Side-chain swaps in an antibody Fv modelled against the molybdopterin converting factor small subunit

The starting design is an antibody Fv that sits across a helical face of its target, the molybdopterin converting factor small subunit from Actinomycetes, mostly through its heavy-chain loops. All structures and binding effects described here are computed, and none has been measured.

Target sequence: MTLSIRFFAGAAAAAGHETEELSLTGPQTLGELVSTLGDRDPALARVLTAASFLVDGVAARPGDVLHDGATLDVLPPFAGG

Starting design: VH: QVQLVQSGAEVKKPGSSVKVSCKASGGIIKLYNISWVRQAPGQGLEWMGWILPFEGTINYAQKFQGRVIITADESSNTAYMELNSLKSEDTAVYYCAKLGRKYDPERGEIPTMRILIWGQGTMVTVSS VL: DIVLTQTPLSLPVSLGDQASISCRSSQSLLDSDGNTFLHWYLQKPGQSPKLLIYKVSNRESGVPDRFSGSGSGTDFTLKISRVEAEDLGVYFCSQITPDYILTFGAGTKLELK

In silico complex, binder last:
Amino acid sequence: MTLSIRFFAGAAAAAGHETEELSLTGPQTLGELVSTLGDRDPALARVLTAASFLVDGVAARPGDVLHDGATLDVLPPFAGG
Amino acid sequence: QVQLVQSGAEVKKPGSSVKVSCKASGGIIKLYNISWVRQAPGQGLEWMGWILPFEGTINYAQKFQGRVIITADESSNTAYMELNSLKSEDTAVYYCAKLGRKYDPERGEIPTMRILIWGQGTMVTVSS
Amino acid sequence: DIVLTQTPLSLPVSLGDQASISCRSSQSLLDSDGNTFLHWYLQKPGQSPKLLIYKVSNRESGVPDRFSGSGSGTDFTLKISRVEAEDLGVYFCSQITPDYILTFGAGTKLELK
Repeated sequence: MTLSIRFFAGAAAAAGHETEELSLTGPQTLGELVSTLGDRDPALARVLTAASFLVDGVAARPGDVLHDGATLDVLPPFAGG
Repeated sequence: QVQLVQSGAEVKKPGSSVKVSCKASGGIIKLYNISWVRQAPGQGLEWMGWILPFEGTINYAQKFQGRVIITADESSNTAYMELNSLKSEDTAVYYCAKLGRKYDPERGEIPTMRILIWGQGTMVTVSS
Repeated sequence: DIVLTQTPLSLPVSLGDQASISCRSSQSLLDSDGNTFLHWYLQKPGQSPKLLIYKVSNRESGVPDRFSGSGSGTDFTLKISRVEAEDLGVYFCSQITPDYILTFGAGTKLELK
């Protein structure tokens, strides 16, 4: 499956970029994806523990299963902060 | 680098319980899929269950259902495995392990599900 | 439930020998995306297992090229072209499902004659 990820504000700074395409295999929940993203960098992991997530523009919970072609938005808790 | 540091060896009597800890050093346990695996002396590896604290999800191997309790404590950055009603055949080295996918800077995310990090193991001896 | 059957369970060798270890799965490990999450580990006495080969044939970083993996479907093989003293220990194959259920072979002890 392929996902489009958009990182906003402090999440983009921690990720080192604003957007990416990510290829995955097998079923994937948001929580499993967040675990994978956090493994990249400790600064990103810290942002992710407190971030909000949108899947195709709709608020998502860690247990939600991601579909092929989904867009994930990573929104840090204080975008202006 | 991230390390999984387990509690020390324990000697237990039959019928008692043991609780093994697994602290993430340099990482954040809340985001990890932590699996528990044991190895009896001279035997192979046996999966017991896993926890993903961020999702609040726990999965136990059928053999251990009802005897094992896997938890995580975000404030101490530590996962736990408790095994109840111990028998002599529960004598084993108990490992925590972080599951996940490898990131390779040159190839990006490697779509490979595997064990990324092993704890050092905790010997639990059950004897009378 | 997936069962991995390793043969042999004990493999006595002399240093410099070729070694070959088989892992057979009770069902095909080829998933719908064309991936096979069959991995090989080496465990030395008193240590945690160390990854050697991932996804059938890919060597982990730092693993010497005398190690190779092959196979597909239900039949997989680990080969060591020239056994060295540091290669002695117990070899496990493993698989992992998309929901992170782990299965291990019983292990093959590579030991000196």

Binder residues are marked HC (heavy chain) or LC (light chain), and numbering is sequential along each chain. HC I28 and HC L31 rest against target A45 and T49, while HC F54 covers target G31, V34, F53 and P62. HC K98 forms a salt bridge with target D39, and the light chain reaches target T25, G26 and E32. Each candidate is made from, and compared with, the best design so far, called the parent sequence.

The first candidate is HC L52F + HC E55K. The leucine touches target E32, and the glutamate hydrogen-bonds to target T29, contacts P62 and G63, and lies near the like charge of E32. Predicted binding is stronger, and both swaps enter the parent sequence. HC F52 spans target G31, E32 and S35, HC K55 forms a salt bridge with E32, and HC I110 gains contact with target T36. Turning repulsion into attraction and widening the packing surface may both help, but their contributions cannot be separated.

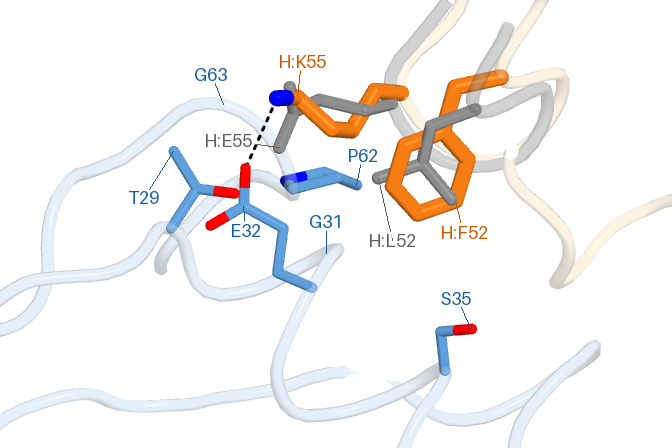
HC L52F + HC E55K near target T29, G31, E32, S35 and P62, with old side chains gray, new ones orange and target residues blue. Throughout, dashed lines are the polar contacts of just the one model drawn; the text follows the consensus of the predictions, so the two can differ.

HC I28K + HC K30S replaces an isoleucine lying against target A45, R46 and T49 and a lysine that hydrogen-bonds to the T49 backbone. The pair is predicted to bind far worse. No reliable placement emerges, possibly because a positive charge arrives beside target R46 just as the hydrogen bond is removed.

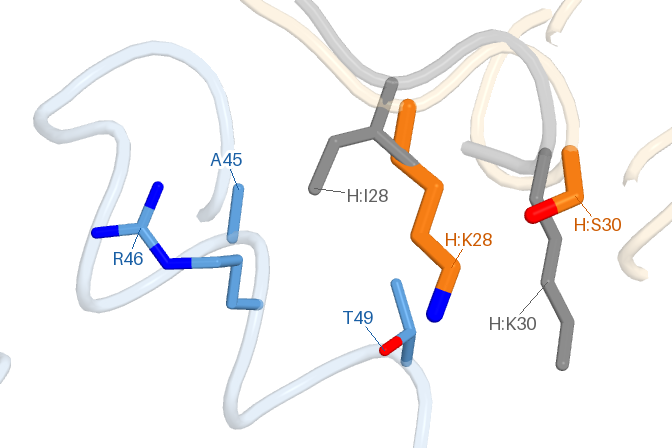
HC I28K + HC K30S overlaid on the parent pose, with target A45, R46 and T49.

HC P111Q changes a CDR-H3 proline whose backbone hydrogen-bonds to target T25. It is expected to reduce affinity sharply. The Fv docks differently, with the glutamine only grazing target A45, R46 and T49. Proline restricts backbone rotation, so it may hold this loop in a shape that suits the original site.

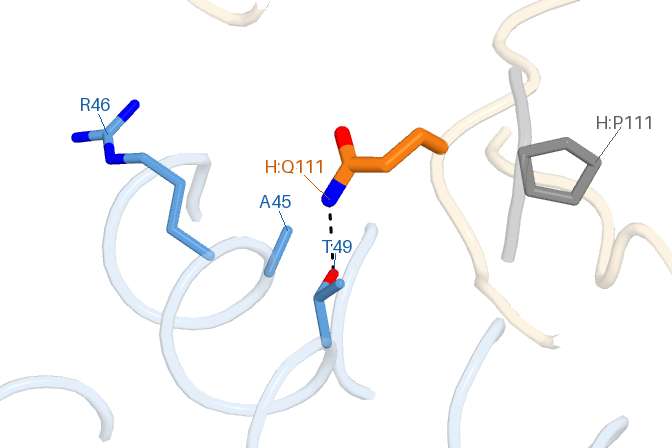
HC P111Q with target A45, R46 and T49.

In HC K30Y, an aromatic ring replaces the lysine bonded to the backbone of target T49. Predicted binding is much weaker, and the modelled position of the Fv becomes uncertain. A bulky, less flexible tyrosine probably cannot reach that backbone as lysine does.

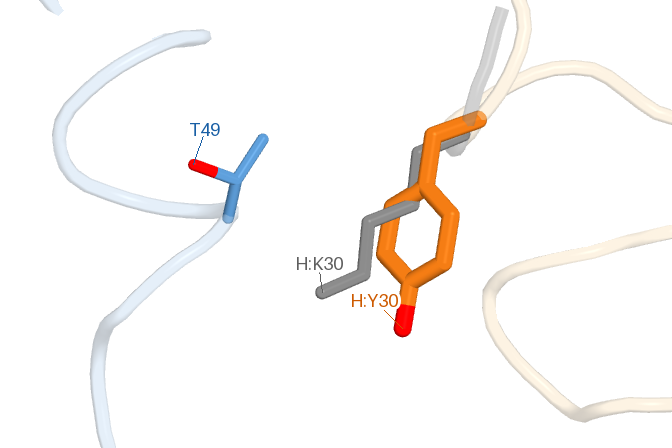
HC K30Y overlaid on the parent pose beside target T49.

HC R101Y exchanges an arginine that leans on target Q28. Predicted binding is essentially unchanged, and the parent sequence stays. The tyrosine touches target Q28 and E32, while LC N35 loses contact with target T25. The arginine's charge therefore seems dispensable when another large side chain takes its place.

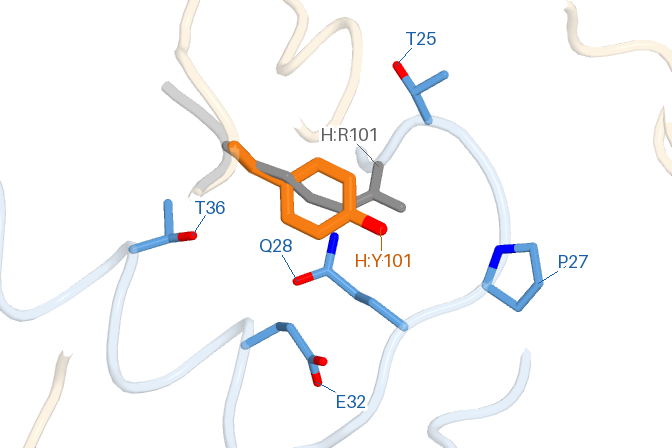
HC R101Y among target T25, P27, Q28, E32 and T36.

HC R101P + LC N35E alters the same arginine at target Q28, along with an asparagine that touches target T25. This combination is predicted to diminish binding greatly. There is no dependable complex to inspect, but proline could distort CDR-H3, and glutamate may be unwelcome at a site that already carries acidic residues.

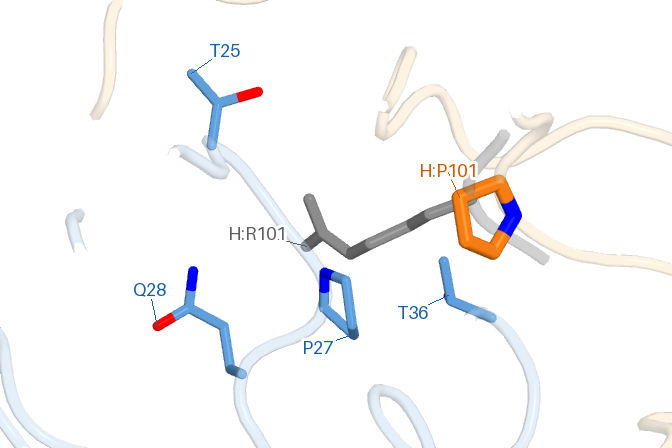
HC R101P with target T25, P27, Q28 and T36.

HC P111I + LC N35E changes two neighbors of target T25, the proline bonded to it through the backbone and the asparagine resting against it. The candidate is predicted to bind much worse and cannot be placed with confidence. This fits a structural role for the proline, although the light-chain swap may also contribute.

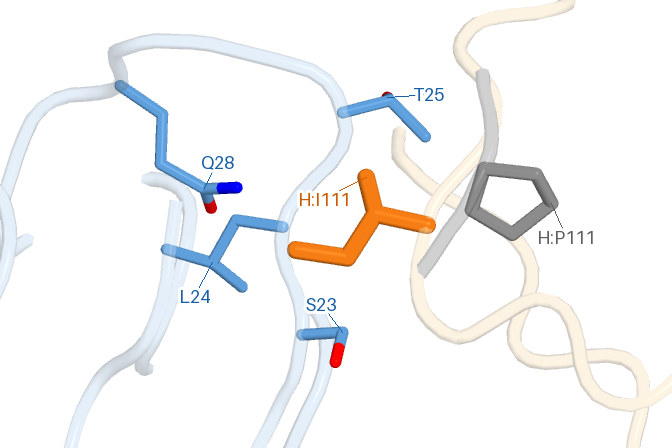
HC P111I overlaid on the parent pose, with target S23, L24, T25 and Q28.

In HC Y32P + HC E109Y, the original tyrosine brushes target S35 and D39, and the glutamate lies against target S23. Together the swaps are expected to hurt binding severely. The Fv adopts another pose, with HC P32 against target D39 and HC Y109 against target R61 and P62. Proline may reshape CDR-H1, or the new ring may favor another surface.

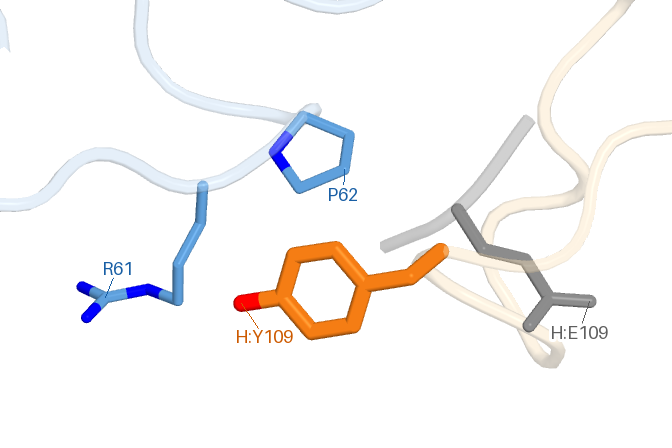
HC E109Y with target R61 and P62.

HC Y32G + LC Y100V removes two tyrosines, the first in light contact with target S35 and D39, the second touching and hydrogen-bonding to target E32. Predicted binding is far weaker. In a changed pose, HC G32 skims target D39 and LC V100 meets target P42. Valine cannot supply the hydroxyl that bonded to E32, and glycine may loosen CDR-H1.

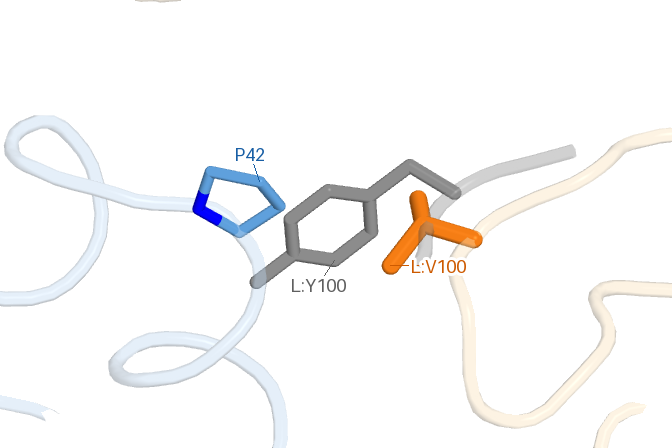
LC Y100V beside target P42.

HC L31E + HC F52L replaces a leucine that contacts target A45 and T49 and bonds through its backbone to S35, plus the phenylalanine over target G31, E32 and S35. The swaps are expected to reduce affinity greatly. The Fv relocates, with HC E31 touching target T36 and forming a salt bridge to R40, and HC L52 just reaching target D39 and R40. The new charge pair apparently does not repay the lost nonpolar packing.

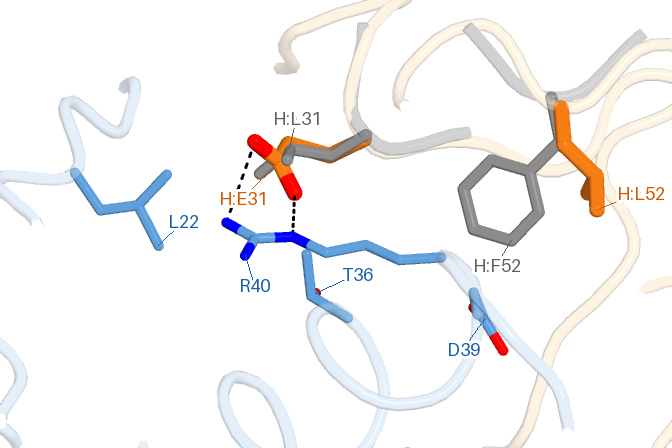
HC L31E + HC F52L with target L22, T36, D39 and R40.

HC F52Y + HC K98R modifies the ring over target G31, E32 and S35 and the lysine paired with target D39. Although both swaps are chemically conservative, the candidate is predicted to bind far worse, with no trustworthy pose. Space may be too tight for an added hydroxyl or a broader guanidinium group, but neither is tested alone.

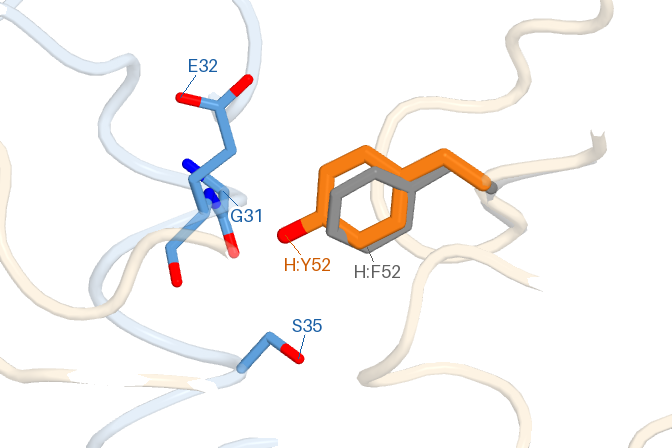
HC F52Y overlaid on the parent pose, with target G31, E32 and S35.

HC E109D shortens the acidic side chain that rests on target S23. Predicted binding is about the same, so the swap is not kept. The aspartate scarcely reaches S23, and HC I110 loses its backbone bond to target S23 and its contacts with L24 and T36. LC D33 gains a hydrogen bond to the target G26 backbone, which may compensate.

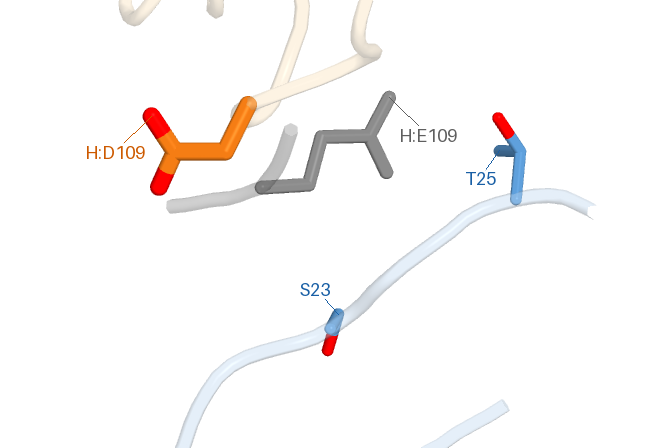
HC E109D near target S23 and T25.

HC R101T + LC N35F replaces the arginine at target Q28 and the asparagine at target T25. Here predicted binding is weaker. HC T101 hydrogen-bonds to target T36 and LC F35 keeps contact with T25, but the backbone bond from HC P111 to T25 disappears. Losing that bond and the Q28 contact may outweigh the gain.

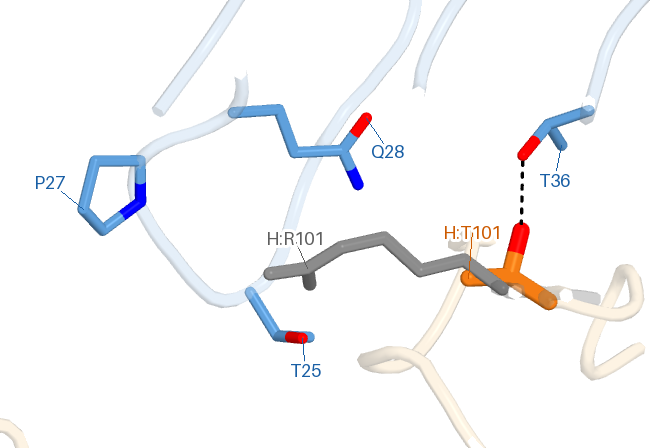
HC R101T with target T25, P27, Q28 and T36.

LC N35E + LC Y100K puts charges in place of the asparagine touching target T25 and the tyrosine bonded to target E32. The pair is predicted to diminish binding sharply. LC E35 makes no lasting contact, and LC K100 only grazes target G81. HC K55 also loses its contact with target T29 and its salt bridge to E32, and HC I110 its backbone bond to target S23, suggesting disruption well beyond the swapped positions.

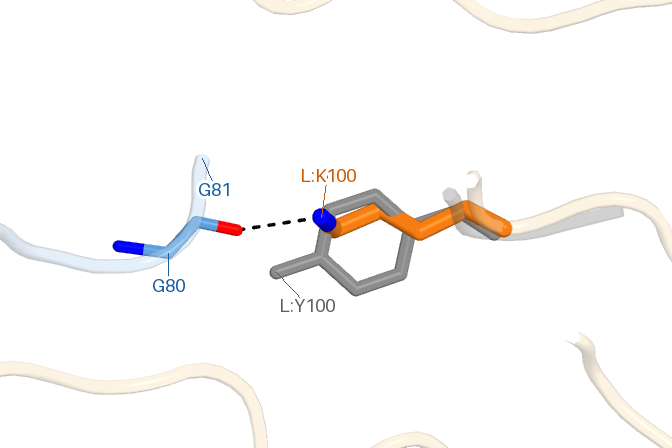
LC Y100K with target G80 and G81.

HC F52K + HC R101F changes the ring covering target G31, E32 and S35 and the arginine against target Q28. The candidate is predicted to bind much worse, and its placement is unresolved. Since tyrosine is tolerated at HC position 101, losing HC F52 is the likelier cause, even with an acidic partner near the lysine.

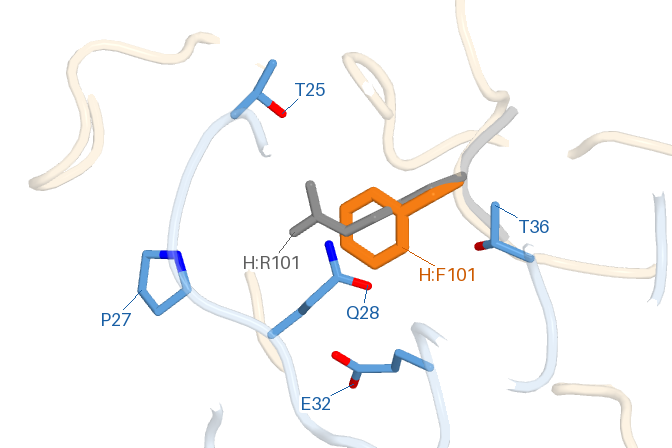
HC R101F overlaid on the parent pose, with target T25, P27, Q28, E32 and T36.

HC E109V substitutes a small, branched, nonpolar residue for the glutamate on target S23. It is expected to enhance affinity and joins the parent sequence. The valine only brushes target S23 and T25, and LC N35 loses its T25 contact, so the contacts do not explain the gain. Valine favors an extended backbone and may steady the pairing of neighboring HC I110 with the target strand.

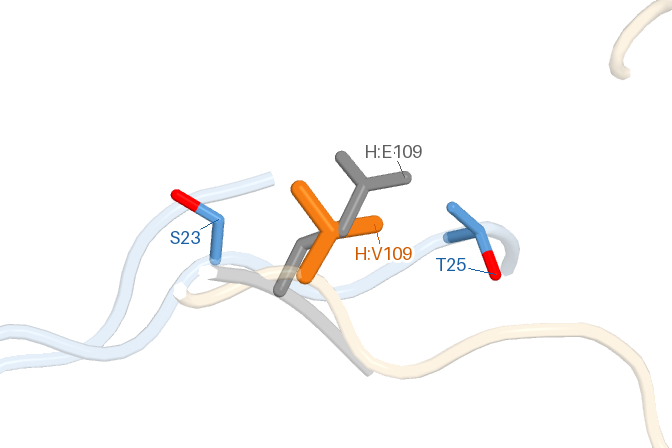
HC E109V near target S23 and T25.

HC Y103L replaces a tyrosine lying against target L22 and R40. Predicted binding is far weaker. The pose shifts and the leucine finds no consistent partner, which suggests that the longer, flat ring is needed to span those residues.

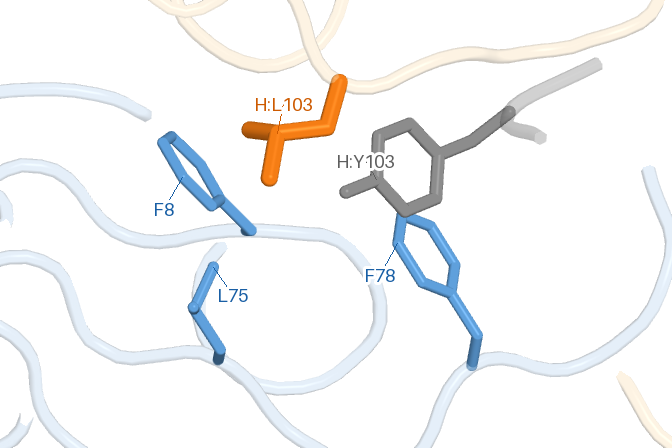
HC Y103L with target F8, L75 and F78.

The best design overall carries HC L52F + HC E55K + HC E109V. It is predicted to bind far better than the starting design, and its interface is modelled with confidence.

Final design: VH: QVQLVQSGAEVKKPGSSVKVSCKASGGIIKLYNISWVRQAPGQGLEWMGWIFPFKGTINYAQKFQGRVIITADESSNTAYMELNSLKSEDTAVYYCAKLGRKYDPERGVIPTMRILIWGQGTMVTVSS VL: DIVLTQTPLSLPVSLGDQASISCRSSQSLLDSDGNTFLHWYLQKPGQSPKLLIYKVSNRESGVPDRFSGSGSGTDFTLKISRVEAEDLGVYFCSQITPDYILTFGAGTKLELK

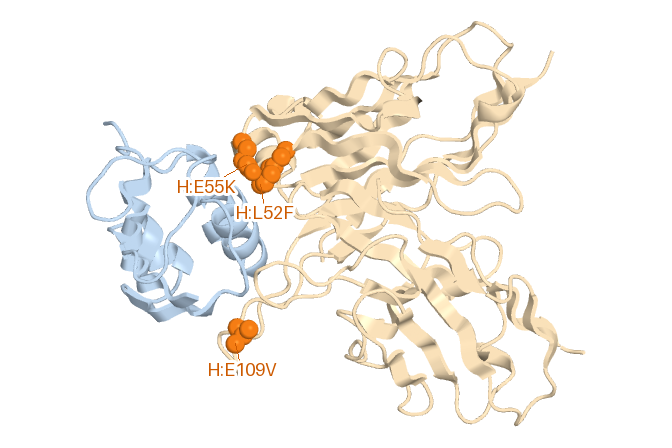
The final complex, with the target pale blue, the binder pale orange and the side chains of HC L52F + HC E55K + HC E109V as orange spheres.

The predictions favor a binder that covers the target's helical face with nonpolar side chains and answers its acids with lysines. HC I28 and HC L31 supply aliphatic packing at target A45 and T49, with HC K30 bonding to the T49 backbone. HC F52 and HC F54 provide aromatic surface around target G31. HC K55 and HC K98 pair with target E32 and D39, respectively, and the hydroxyl of LC Y100 also serves E32. Along the target strand from L22 to L24, the preferred CDR-H3 has tyrosine at HC 103, valine at HC 109, isoleucine at HC 110 and proline at HC 111, while HC 101, near target Q28, accepts arginine or tyrosine.

Single swaps argue most directly against replacing HC K30, HC Y103 or HC P111. With less certainty, because the swaps come in pairs, the predictions also disfavor charges at HC 28, HC 31, HC 52, LC 35 or LC 100, new prolines or glycines in the heavy-chain loops, and added bulk at HC 52 and HC 98.